The binder covers a surface of chloramphenicol phosphotransferase made of helices and loops, where a hydrophobic patch lies among acidic side chains, tyrosines and exposed backbone.

Target sequence: MKEQVILLNGPSSSGKSTLAKALQNLINTEAHKRCIVVSIDDFMKLSQTETIYEDDVFEISGDMCAKALELLEAGFDIIIDHVITSERIFNQLVGSLSSFSLRKVRITCPLDILKRRELKRGDRCVGSAEASAEYLFPKEGYDLVVDTGGQSPEENARLIFTSFFD

Our starting minibinder, 89 residues long: MSEEEEKKYLKILAEKGWAMVYSGFSGLPPSLPKPQSEAGKEKQLKVLEEIIKLVEENPLVKKALEKRYGKDNLKVIKKMAELVKEALA

Predicted starting complex, target first:
Amino acid sequence: MKEQVILLNGPSSSGKSTLAKALQNLINTEAHKRCIVVSIDDFMKLSQTETIYEDDVFEISGDMCAKALELLEAGFDIIIDHVITSERIFNQLVGSLSSFSLRKVRITCPLDILKRRELKRGDRCVGSAEASAEYLFPKEGYDLVVDTGGQSPEENARLIFTSFFD
Amino acid sequence: MSEEEEKKYLKILAEKGWAMVYSGFSGLPPSLPKPQSEAGKEKQLKVLEEIIKLVEENPLVKKALEKRYGKDNLKVIKKMAELVKEALA
């Protein structure tokens, strides 16, 4: 196995970005790696079109995967922070990174907490957290499931780290 | 339904603002600025209601939507409209 990829897949407002940062810090300090967070949100923000369809997200996610591959080939480890609600977007990600070990983590969060965070954030449409949780793909086949409603980002980062690095 | 027919009906959805609806349930950042502002929520609700009407009145559009996004998609879209109405109240 060359370098490790960890996918964090979970609904809108589930705390994935905070967890990704905590996990990155833990990997870099305790496993002495060069780990980089690659977030779909950053690639989405580069789009200025009003027309975002699943086809557009598929292309944008493809661009994210190409960057992740470039970084992996340069010797970095990667944490992917994504909200995957399409089978072909998931298959593209797995296929693009097939030369590297991929670990998949499902992020869960109680719906009432998701809704509260969504309203406080303000940068998503109302109802997005509930819908993305319902449509999250895949439904099964994760290496680990962590809940952000009951554990701190640091606790969840430790759980992921001990599961995949020891 | 052929892939060409599906694309035809999905284009009708696009002309009615499907991108805003899709960005809402995808969980990703929308292209629409300030989605939680009063004006943003009002625009979201208007588009959701127009899409719901289009789908309910046009069986072939409904079939294309369900093939691409699943049979429960109209139910989810209606739930989003209810949530937006609640947030505007």

Every structure and binding change here is a computed prediction, not a measurement. Mutations are always in the binder, and each candidate is compared with the parent sequence, the best design so far.

## Candidate 1

What's the binding outcome of L28->F/Y69->S? A large predicted reduction. Binder loop residue L28 nestles against target I40, M44, V57 and V83, while Y69 in helix 4 touches target E54. The candidate cannot be placed reliably. Phenylalanine may crowd the hydrophobic patch, or serine may be too short to replace tyrosine.

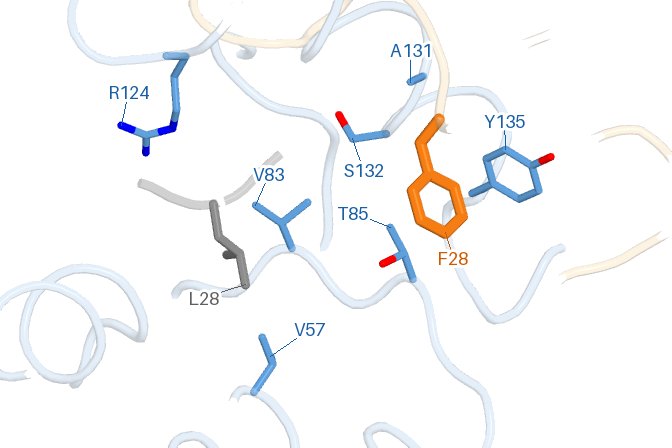
L28->F overlaid on the parent's pose, with the old side chain gray, the new one orange and target residues, including V57 and V83, blue. Here and below, any dashes link polar atoms that lie close in one sampled model; the description keeps to bonds found in a majority of the models.

## Candidate 2

What would you expect Y22->F/P29->S to do to binding, if anything? Probably weaken it greatly, the prediction says. Y22 in binder helix 2 meets target Y53, E54 and V57, and loop residue P29 meets target D41, M44 and R124. No dependable complex emerges, perhaps because the tyrosine hydroxyl or proline's rigidity is missed.

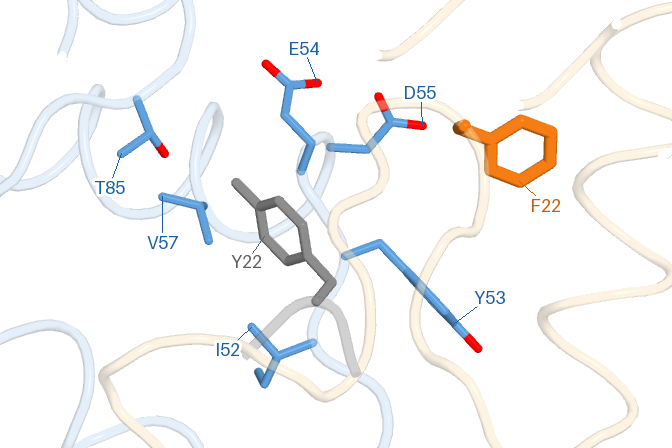
Y22->F overlaid on the parent's pose, near target Y53, E54 and V57.

## Candidate 3

Could F25->G/Q36->N weaken the interaction? Yes, weaker binding is predicted. Binder F25, in helix 2, touches target Y135 and shares a backbone hydrogen bond with S132. The binder's loop residue Q36 bonds to the target backbone at E118 and R124. The new arrangement is uncertain, but glycine may loosen the helix and asparagine may fall short.

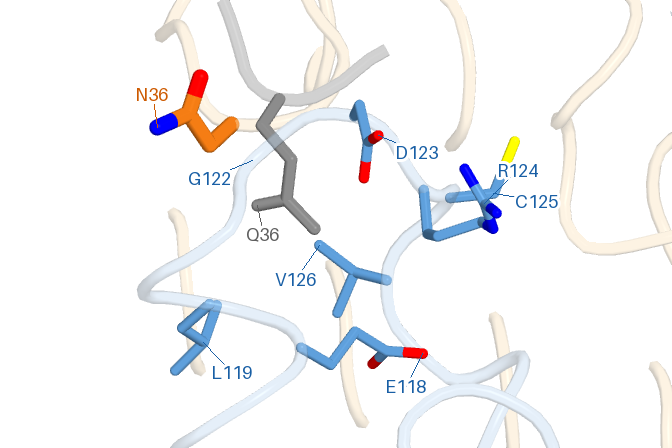
Q36->N beside target E118, G122 and R124.

## Candidate 4

Should we expect G24->I to boost binding? Yes, a boost is predicted. This helix 2 position keeps its backbone hydrogen bond to target S128 and now also touches C125, while binder N73 gains a hydrogen bond to target Y135. These gains may outweigh losing the bonds to target S132 and E118. We carry I24 forward.

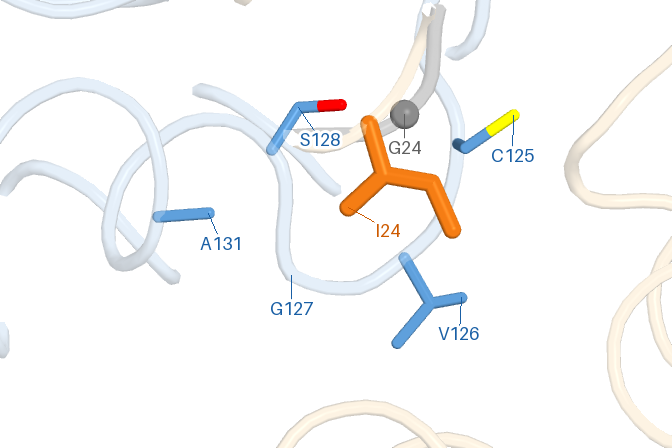
G24->I beside target C125 and S128.

## Candidate 5

Would Y22->H/P35->H be a step backward? Yes, modelled binding worsens sharply, leaving no trustworthy pose. Binder Y22 lies against target Y53, E54 and V57, and loop residue P35 against target D123, R124 and C125. Histidine may be too polar for the first site or too flexible for the second.

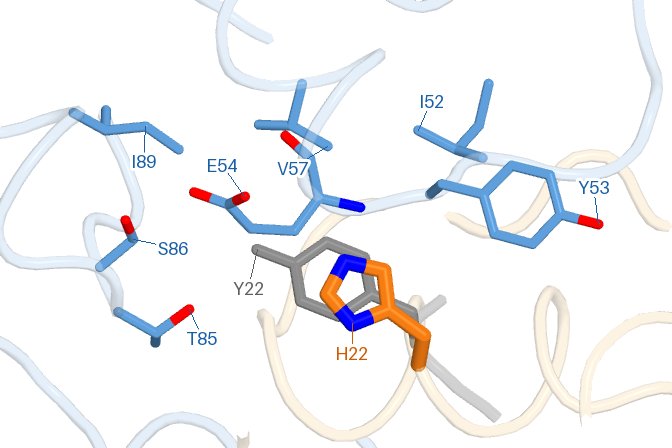
Y22->H near target Y53, E54 and V57.

## Candidate 6

What does Y22->L alone do to binding? No meaningful shift is predicted. Leucine gives up the ring's packing and only grazes target D55 and V57, but binder S26 and L28 pick up contacts that may compensate. An aromatic ring seems dispensable here. The parent sequence keeps Y22.

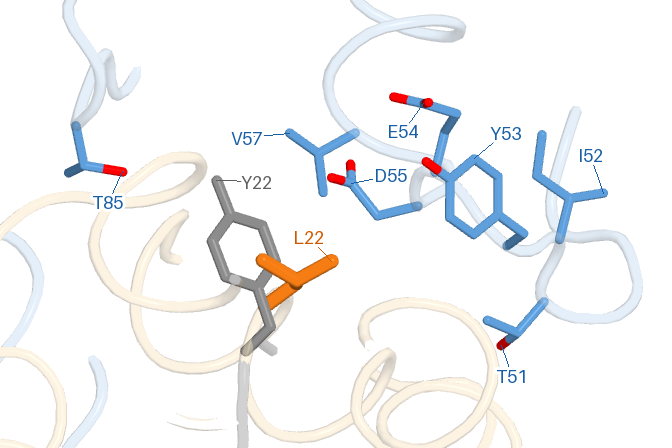
Y22->L near target Y53, D55 and V57.

## Candidate 7

How would you expect V76->R/K79->R to affect binding? It is predicted to strengthen it. In binder helix 5, V76 simply touches target Y135, whereas R76 also hydrogen-bonds to it and forms a salt bridge with E134. Binder R79 retains lysine's bridge to target E130, though near the positive K115. Long cationic side chains seem to suit this acidic helix, and both mutations carry forward.

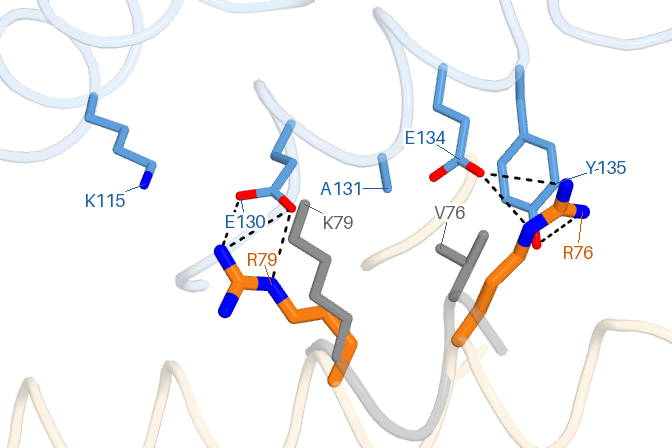
V76->R/K79->R with target K115, E130, E134 and Y135.

## Candidate 8

Could S26->F/L28->Q weaken the interaction? Yes, a severe loss is predicted, with no reliable placement. Binder S26, in helix 2, only brushes target V83, T85 and S132, while binder L28 covers the hydrophobic patch. Burying a polar amide there is probably costly, and phenylalanine may add crowding.

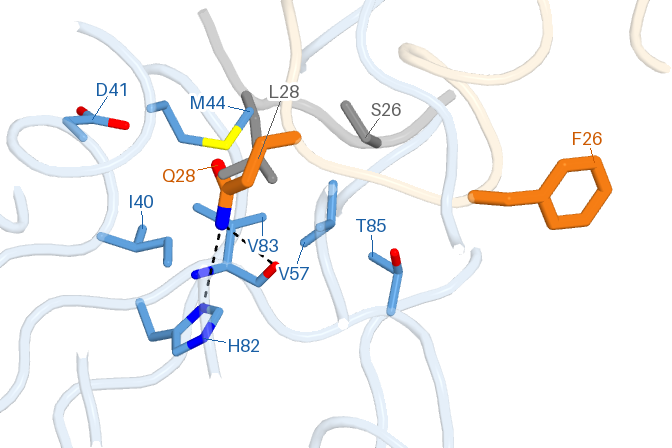
S26->F/L28->Q among target I40, M44, V57, V83 and T85.

## Candidate 9

Should we expect F25->G/P29->S to boost binding? No, expect a steep decline. Binder F25 rests on target Y135, and binder P29 on target D41, M44 and R124. Both mutations remove a ring and free the backbone, which may explain why no clear binding mode appears.

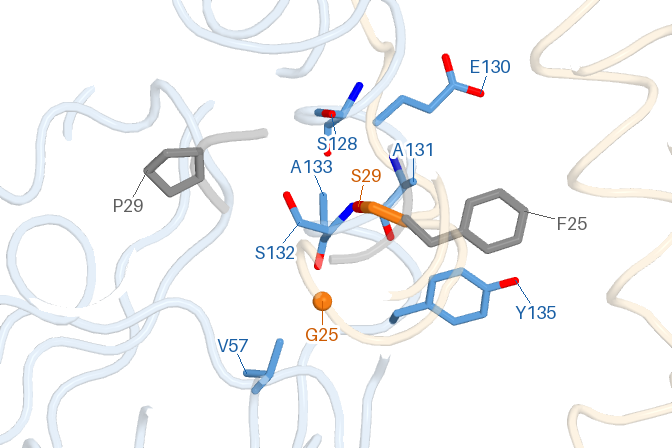
F25->G/P29->S overlaid on the parent's pose, with target V57, S132 and Y135.

## Candidate 10

Would K41->E set this binder back? Yes, predicted binding worsens greatly, and the pose becomes uncertain. K41 in binder helix 3 leans on target V126, a contact that hardly explains so large an effect. Reversing the charge may be unfavorable near a target with many acidic residues.

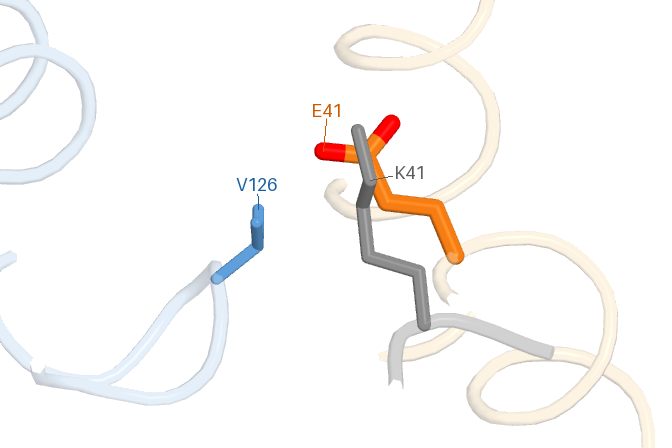
K41->E beside target V126.

## Candidate 11

What's the outcome of R68->I/M80->Q? A large reduction in computed binding, without a convincing complex. R68 in binder helix 4 pairs with target D55, and M80 in helix 5 lies on target G127. Losing the salt bridge, the nonpolar contact or both could be responsible.

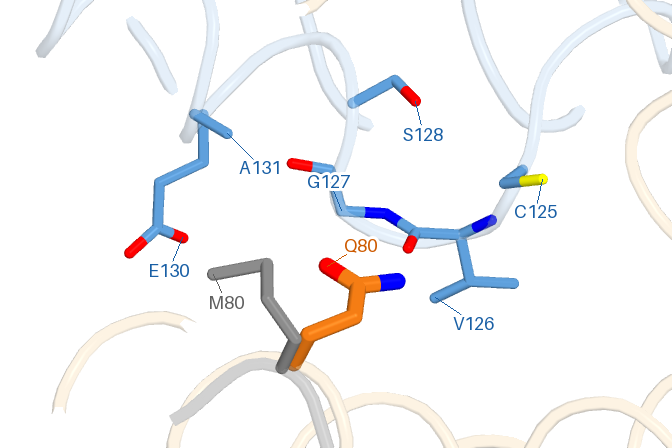
M80->Q overlaid on the parent's pose, near target V126 and G127.

## Candidate 12

What might P29->A/K41->H do to binding strength? We should expect it to fall sharply. Alanine offers less surface than proline to target D41, M44 and R124, and histidine lacks lysine's reach toward target V126. With the new geometry unresolved, either explanation remains tentative.

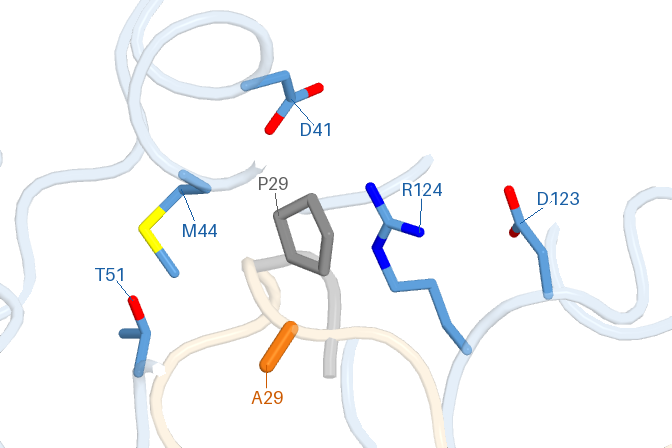
P29->A near target D41, M44 and R124.

## Candidate 13

Could I24->G/N73->V weaken the interaction? Unlikely; it is predicted to strengthen it. Restored binder G24 loses contact with target C125 and G127 but keeps its backbone bond to S128. In binder helix 5, N73 skims target Y135, while V73 has no lasting partner. Binder D72 now hydrogen-bonds to that tyrosine, and R76 loses its hydrogen bond and salt bridge.

Since isoleucine beats glycine in candidate 4, valine may be helping indirectly, but no candidate isolates it. Both mutations enter the parent sequence.

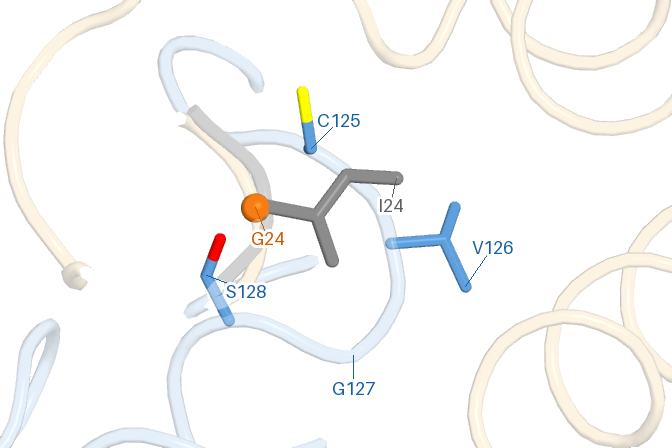
I24->G beside target C125, G127 and S128.

## Candidate 14

Should we expect R76->Q to boost binding? No, expect a major decline, with no settled pose. Even without its salt bridge, binder R76 lies against target Y135. Neutral, shorter glutamine may lose an attraction to that ring or to the acidic residues nearby.

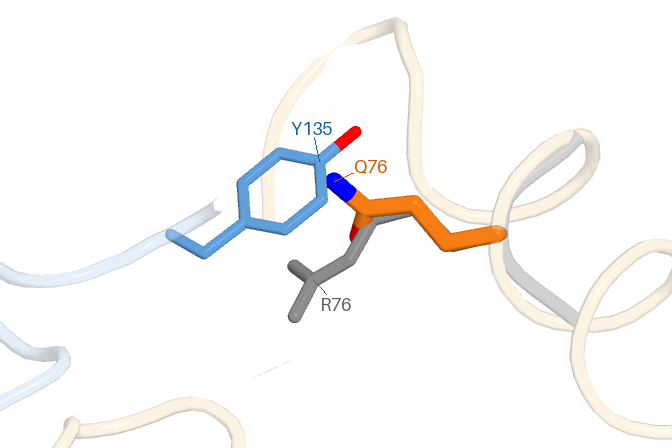
R76->Q overlaid on the parent's pose, beside target Y135.

## Candidate 15

Would F25->Y/P30->S be a step backward? Yes, a long one in predicted binding. Either ring at binder position 25 makes only glancing contact. In the binder loop, S30 keeps proline's contact with target R124 and gains a backbone bond to D123, but loses C125. Binder S31 also loses its bond to target E50, suggesting that proline helps shape this loop.

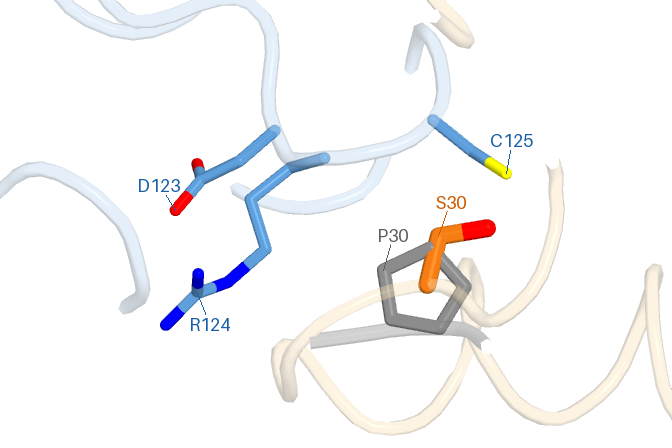
P30->S beside target D123, R124 and C125.

## Candidate 16

What's the binding outcome of S23->T/D72->G? A large predicted reduction, with the binder's position left unclear. S23 in binder helix 2 lightly touches target I52, C125 and S128, where branched threonine may fit poorly. Glycine at loop position 72 removes the side chain that bonds to target Y135.

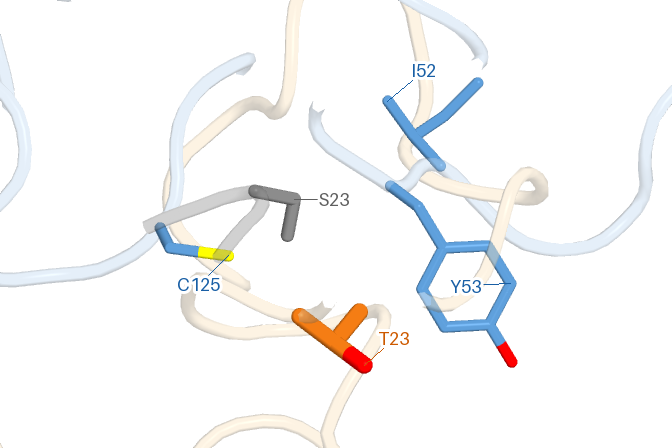
S23->T overlaid on the parent's pose, near target I52, Y53 and C125.

## Candidate 17

What would you expect S26->F/R68->H to do to binding? Weaken it greatly, according to the prediction. Binder F26 turns a light touch on target T85 into packing, but H68 loses arginine's salt bridges to target E54 and D55. Binder A19 also loses its contact with target Y53, and binder S31 its bond to target E50. The extra packing apparently cannot compensate.

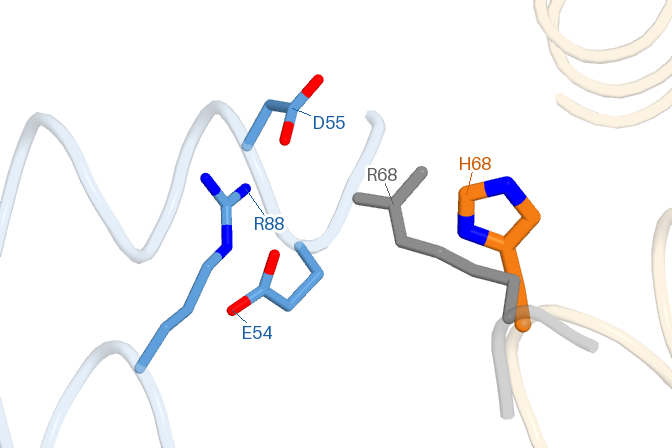
R68->H near target E54, D55 and R88.

## The interface as a whole

Candidate 13 is the best design, with far better predicted binding than the start. Its net mutations are N73->V/V76->R/K79->R.

Its sequence: MSEEEEKKYLKILAEKGWAMVYSGFSGLPPSLPKPQSEAGKEKQLKVLEEIIKLVEENPLVKKALEKRYGKDVLKRIKRMAELVKEALA

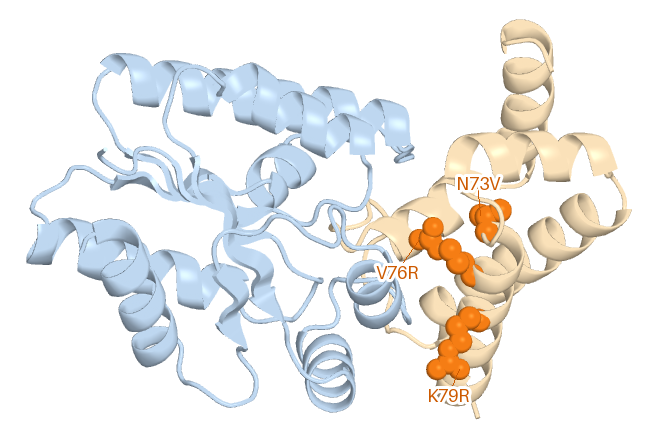
The final complex, with the target pale blue, the binder pale orange and the side chains changed by N73->V/V76->R/K79->R as orange spheres.

What does this target want? The predictions favor an aliphatic binder L28 on the hydrophobic patch, with rigid prolines at 29, 30 and 35 against the target loop around R124. Binder G24, G27, Q36 and Q44 supply hydrogen bonds in that region, and position 22 accepts tyrosine or leucine.

Around this core, they favor long, positive binder side chains: K41 on target V126, R68 by target E54 and D55, R76 on target Y135 and R79 by target E130. Binder D72 adds a hydrogen-bond acceptor for that tyrosine.

The clearest mutations to avoid are K41->E and R76->Q, each tested alone. Paired mutations also argue, less decisively, against replacing the binder's loop prolines or R68, putting bulk at 26, or making position 28 polar or aromatic.